Client: The target is a DJ-1/PfpI family protein from Paenibacillus: MKATAILLYSNFSEYELSITLSVLEQGKKRIQFVGLNDEMVVGEAGLRCVPQLSLRDAYVDQFDSFVISGCNDFEHMVEQQELFNKISEFSGKGHLVAAISSAPYLLAKAGILHGKKYTVGLNEEQRSFLGVFNEEQYCHEGVVQAGNIVTARGRYYKQFAFQVADYLNLSYSKDWY

The starting minibinder is: MSKLSDAEFAELLDELERRIDDAGSNMDEELAEEIKRELESLRKRITDPSLKDKLNFIYMKFQRNRRKNSDDDDD

Co-folded model of the target and the binder:
């Protein structure tokens, strides 16, 4: 069974990943935490994490899925062409790419949302300001799946986790959440 | 008036981000509207892709800080 890559980056949202991590563990999925580099990462609530590997060392064929939480501060993302290339590479291999809350912005920047229905934890004004979203493809739903891409609004973090686990054909109990 | 350089826009973005950070969750409506107007003005003037990305991230921080003070977090 190939691994699920979980992106760790500065100010990532711990709670948005919580149930996803739990259902992956229940399904005995191998998880690897991938950082933008090898440095310690601190989440938005202060959780200190050390990535298992960097994006540079995350070879796409070792994985079948990539999960990205949102954050309250994307400051360090402006210089992340390697991240956008990696997102595109995962999607191009047909791997699951799943992003929640503000993180679908990163998928749009990577170009993988073109022509695909999506949702995002941003209102209409915010989507318009950011200039990377196609409004015709926006779905005001909690979780949206378009082929190998799953997007979700942040308050639907449990349903997001269930969609990821279902896509990966994992065994888990919804009644636990 | 002279066109600002990318370096000058970067300084304006840094200053605006500091104002957003300093105000935090205590930002009143008048300050929020002032900051929003400045963000929109910079969006029209900045052409460099990296600076546009930084502007977008500052905008998202600004909006998230305001959302934490709101009863409406549906989006």
């Amino acid at each position: 069974m190939k691994a699920t890559a979980i992106l760790l980056y500065s100010n990532f949202s711990e709670y948005e990943l919580s149930i996803t991590l739990s259902v992956l563990e229940q399904g005995k999925k191998r998880i690897q935490f991938v950082g933008l580099n090898d440095e310690m990462v601190v989440g938005e609530a202060g959780l200190r994490c050390v990535p298992q590997l960097s994006l540079r060392d995350a070879y796409v064929d070792q994985f079948d899925s990539f999960v990205i939480s949102g954050c309250n501060d994307f400051e360090h993302m402006v210089e992340q062409q390697e991240l956008f290339n990696k997102i595109s590479e995962f999607s191009g291999k047909g791997h699951l790419v799943a992003a929640i809350s503000s993180a679908p912005y990163l998928l749009a920047k990577a170009g993988i949302l073109h022509g695909k229905k999506y949702t995002v934890g941003l209102n209409e004004e915010q989507r318009s300001f950011l200039g990377v979203f196609n409004e015709e493809q926006y779905c005001h739903e909690g979780v949206v799946q378009a082929g190998n891409i799953v997007t979700a609004r942040g308050r639907y973090y449990k349903q997001f986790a269930f969609q990821v686990a279902d896509y990966l054909n994992l065994s888990y109990s919804k009644d636990w959440y | 008036m002279s066109k600002l350089s990318d370096a000058e826009f970067a300084e304006l973005l840094d200053e605006l981000e500091r104002r957003i950070d300093d105000a935090g969750s205590n930002m009143d409506e008048e300050l929020a509207e002032e900051i929003k107007r400045e963000l929109e003005s910079l969006r029209k003037r900045i052409t460099d892709p990296s600076l546009k990305d930084k502007l977008n991230f500052i905008y998202m921080k600004f909006q998230r800080n305001r959302r934490k003070n709101s009863d409406d977090d549906d989006d």

What is the site like?

Consultant: The target offers a nonpolar patch, including F74, V78, Y105, F129 and L130, near charged residues such as E16, K109, E125 and R155. The binder meets it with helices 2 and 3 and its tail loop. All structures and binding effects here come from computation, not experiment.

Client: What about R to P at position 43, Q to F at 63 and D to Q at 75?

Consultant: That design is predicted to be harmful and cannot be placed reliably. Originally, binder R43 hydrogen-bonds to the target's F129 backbone, Q63 grazes target E125 and Q126, and D75 touches target N123. Proline may disturb helix 2, but no mutation is isolated.

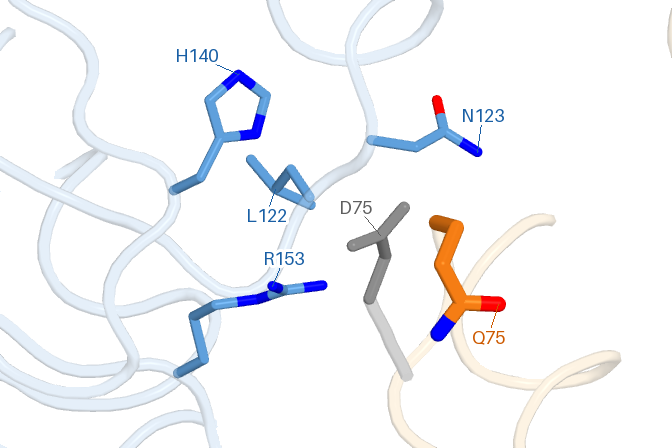
D to Q at position 75 near target N123 and R153, with the old side chain gray, the new orange and target residues blue. Each close-up shows one of several predicted models, with close polar atoms joined by dashes; the text goes by what most predictions agree on, which may be fewer bonds.

Client: L to R at position 55?

Consultant: It is predicted to be very harmful. This helix 3 leucine rests against target F129, and arginine leaves no trustworthy arrangement. A long, charged side chain probably suits that spot poorly.

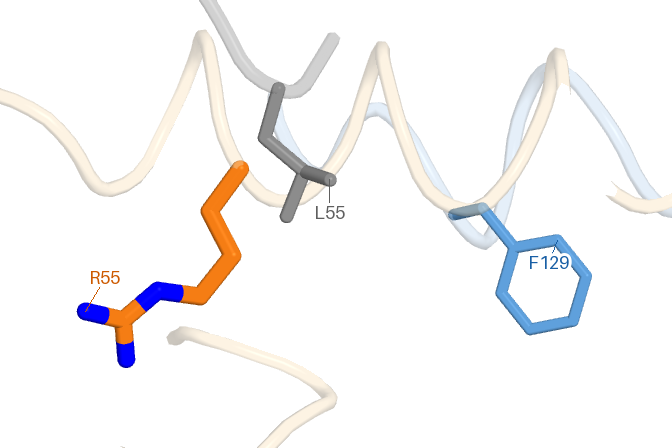
L to R at position 55, beside target F129.

Client: R to N at position 43, L to G at 55 and F to N at 57?

Consultant: Together they are predicted to be harmless, though the incumbent stays. The binder shifts, and N43 keeps the hydrogen bond to target F129. Its G55 hardly reaches that ring, and N57 gives up most of phenylalanine's contact with the nonpolar patch. Apparently neither L55 nor F57 is indispensable.

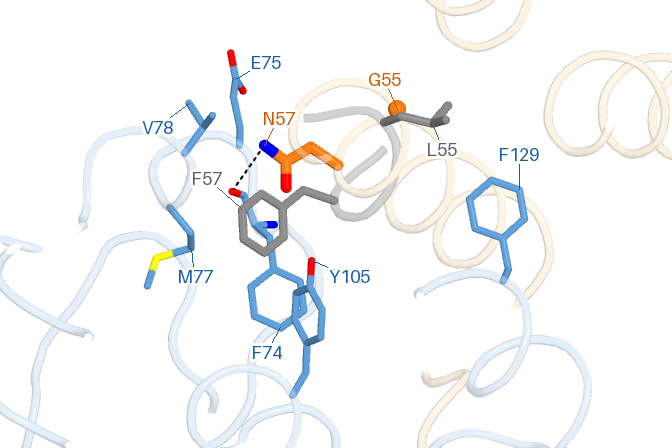
F to N at position 57 and L to G at 55, near target F74, V78 and F129.

Client: L to S at position 39, D to Y at 74 and D to V at 75?

Consultant: The prediction is very harmful, with no dependable placement. The mutations remove binder L39, which lies against target F129, and the tail aspartates that meet target R155 and N123. Their separate effects are unknown.

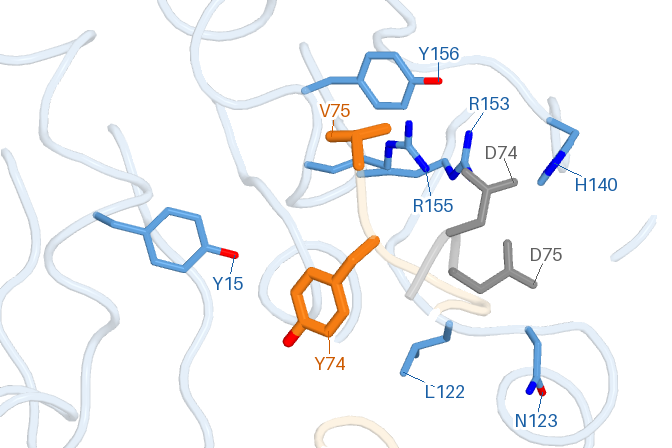
D to V at position 75 and D to Y at 74, overlaid on the earlier pose near target N123 and R155.

Client: E to Y at position 17, D to L at 53 and L to Y at 55?

Consultant: This set is predicted to be harmful, and its binding position is uncertain. Replacing E17 in helix 1 could ease repulsion from target D73 and E75. However, the binder also loses D53's salt bridge to target K109 and puts a bulkier residue beside target F129.

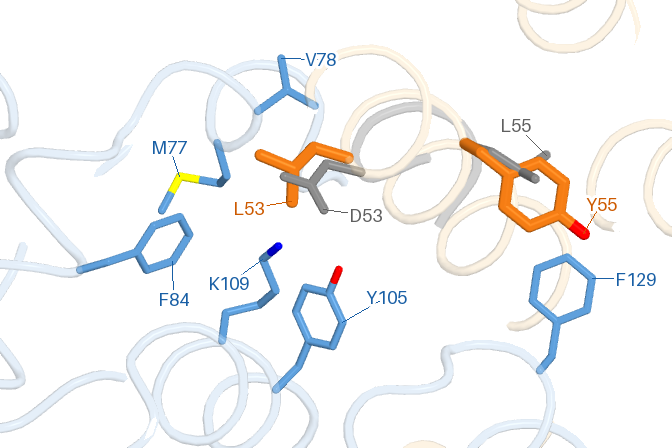
D to L at position 53 and L to Y at 55, overlaid on the earlier pose near target K109 and F129.

Client: D to N at position 74?

Consultant: Predicted to be harmless, it leaves the incumbent in place. The neutral amide only brushes target N123 and R155, so the aspartate's salt bridge to R155 seems to contribute little.

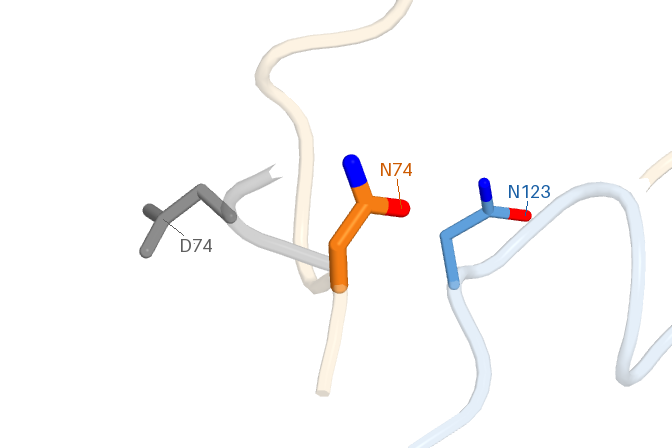
D to N at position 74 near target N123, with the old binder overlaid on the new pose.

Client: R to L at position 43?

Consultant: That is predicted to be harmful. Leucine still touches target F129 but cannot hydrogen-bond to its backbone. The binder shifts, and its N56 loses a bond to target L130. A polar side chain may suit this helix 2 position better.

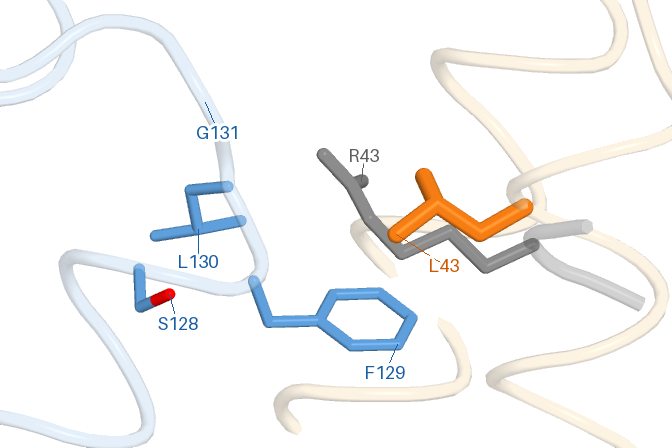
R to L at position 43, near target S128, F129 and L130.

Client: D to R at position 75?

Consultant: It is predicted to be helpful and becomes the incumbent. Where aspartate just touched target N123, arginine forms a salt bridge with target E16, hydrogen-bonds to N72 and S101, and lies against C71 and S102. Its backbone also bonds to target G121 as the binder shifts. Length and positive charge plausibly let it anchor the tail.

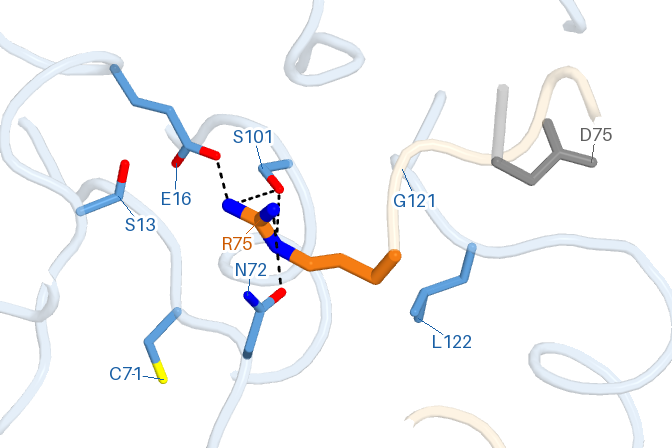
D to R at position 75 near target E16, N72 and S101, with the old binder overlaid on the new pose.

Client: N to V at position 56, D to F at 74 and R to Q at 75?

Consultant: The combination is predicted to be very harmful. In helix 3, valine touches target V78 but loses asparagine's hydrogen bonds to target Y105 and L130. Binder F74 gains a backbone bond to target S101 but drops the incumbent's salt bridge to target R153, and Q75 retains only faint contacts. Any of these losses could matter.

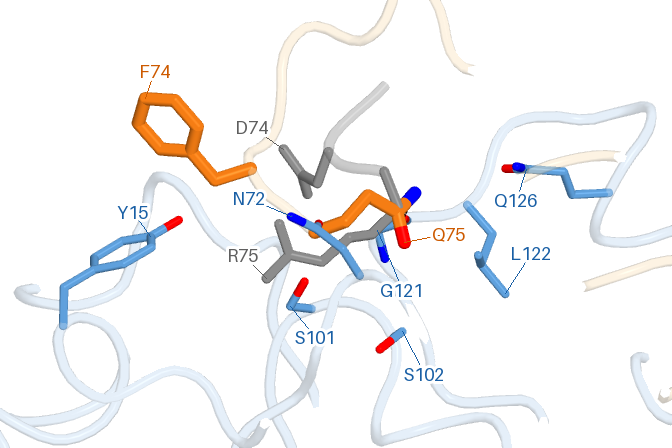
R to Q at position 75 and D to F at 74, near target N72, S101 and G121.

Client: N to S at position 56?

Consultant: Alone, this is predicted to be very harmful. Serine merely skims target F129 and L130. It is probably too short to bridge Y105 and the L130 backbone as asparagine does.

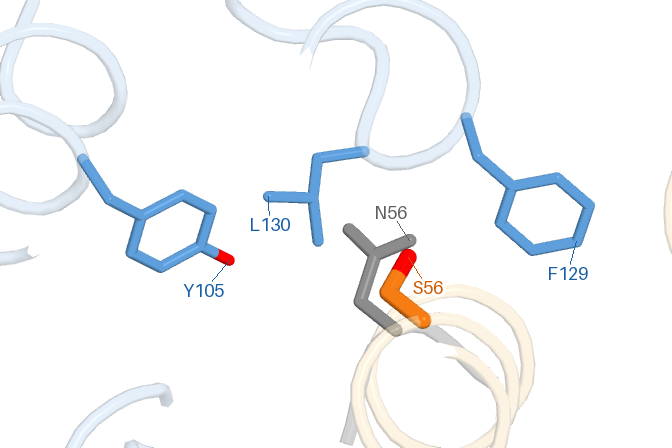
N to S at position 56, near target Y105, F129 and L130.

Client: L to R at position 55, now on this incumbent?

Consultant: Again it is predicted to be very harmful, with no credible placement. Since glycine was tolerated in combination, arginine's bulk or charge beside target F129 is a likelier cause than losing leucine.

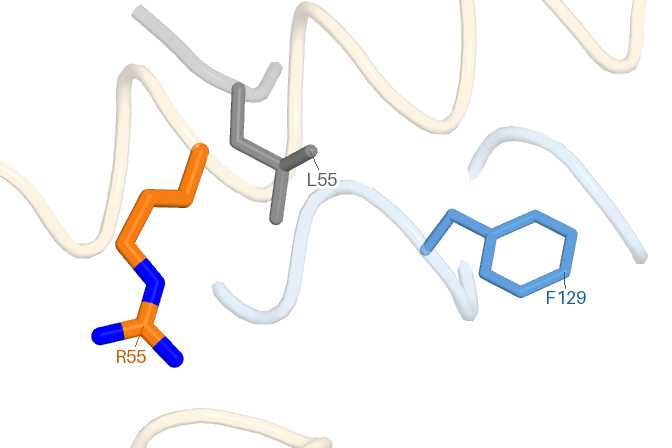
L to R at position 55, next to target F129.

Client: K to E at position 36?

Consultant: The reversal is predicted to be very harmful. This helix 2 lysine pairs with target E125, whereas glutamate puts like charges together, which probably explains the decline. Binder N56 also loses its bond to target L130.

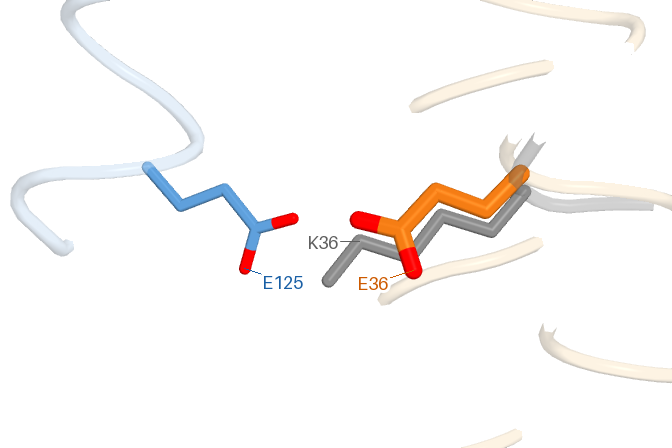
K to E at position 36, beside target E125.

Client: R to M at position 75?

Consultant: Methionine is predicted to be harmful. Arginine's salt bridge and hydrogen bonds vanish, the binder shifts, and only a glancing contact with target N123 replaces them. Length alone appears insufficient without the charged tip.

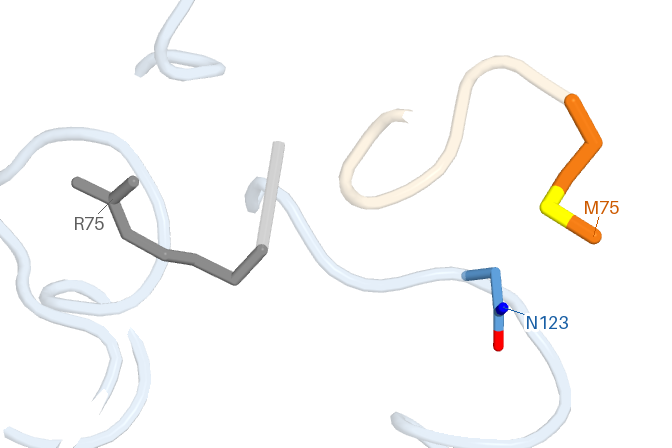
R to M at position 75 near target N123, with the old binder overlaid on the new pose.

Client: E to L at position 40?

Consultant: This one is predicted to be very harmful. The helix 2 glutamate leans on target F129, while leucine finds no lasting partner. Binder L39 also loses F129, and N56 its bond to target Y105. The contacts don't reveal why leucine causes this.

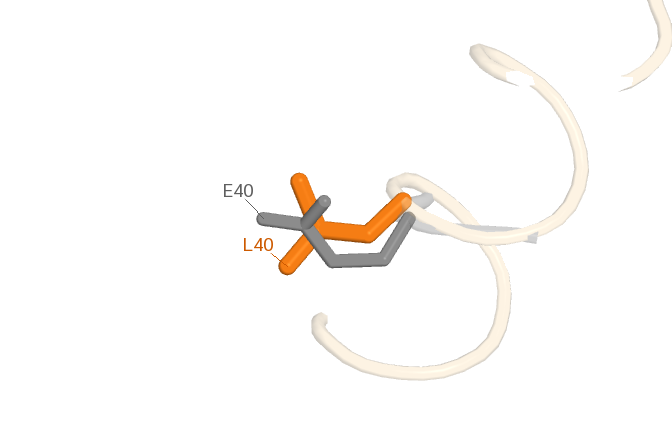
E to L at position 40, with the old binder overlaid on the new pose and no target residue close enough to draw.

Client: R to K at position 43, M to F at 60 and D to Y at 73?

Consultant: Together they are predicted to be helpful, giving a new incumbent. Lysine keeps arginine's contact with target F129, and binder position 73, in the tail, has no stable partner before or after. In helix 3, methionine touched target F74, Q126 and L130; phenylalanine covers F74, E75, V78, Y105 and L130. The ring may fill the patch better, but its effect is not isolated.

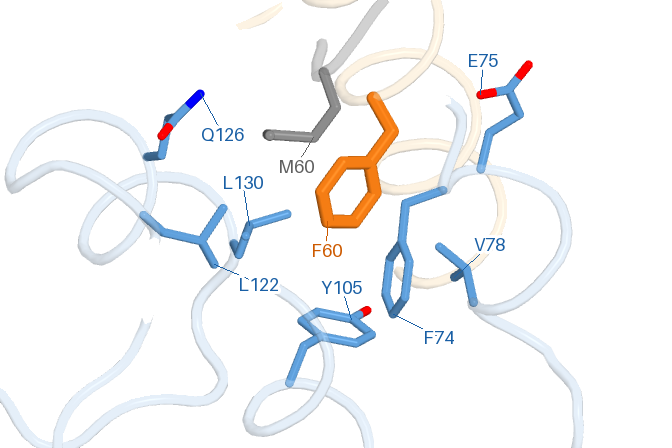
M to F at position 60, among target F74, V78, Y105 and L130.

Client: K to R at position 68?

Consultant: It is predicted to be harmless, so the incumbent stands. Both side chains are positive, and neither engages the target consistently from this loop position.

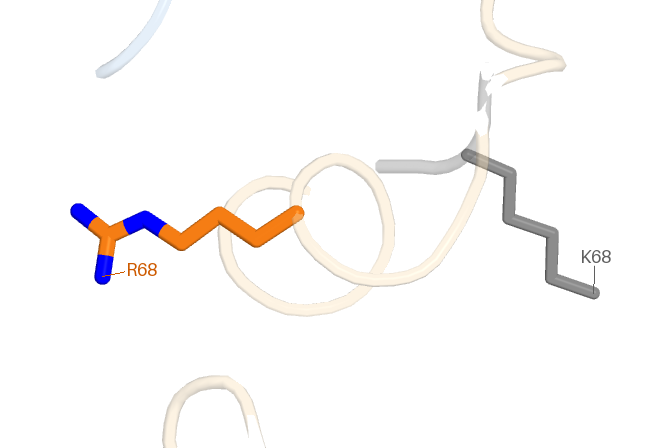
K to R at position 68, with the old binder overlaid on the new pose and no target residue near enough to show.

Client: Which design is best overall?

Consultant: The one carrying K43, F60, Y73 and R75, predicted to bind far better than the start, with a confidently modelled interface: MSKLSDAEFAELLDELERRIDDAGSNMDEELAEEIKRELESLKKRITDPSLKDKLNFIYFKFQRNRRKNSDDYDR

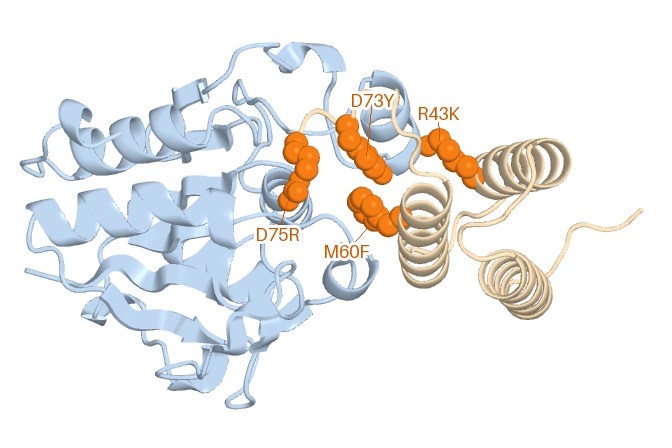
The final complex, with the target pale blue, the binder pale orange and side chains that differ from the start as orange spheres.

Client: What does this target want from a binder?

Consultant: The predictions favor arginine at binder position 75, which in the final model pairs with target E16 and E44. They favor asparagine at 56 to bridge target Y105 and the L130 backbone, and a positive charge at 36 facing target E125. Around target F129, they support keeping L39, E40 and Y59, a polar residue at 43 and a modest, uncharged one at 55. Phenylalanine at 60 appears to suit the nonpolar patch, though that evidence comes from a combination. Binder positions 57, 68 and 74 look more tolerant. Avoid arginine at 55, glutamate at 36, serine at 56, leucine at 40 or 43, and losing the positive charge at 75.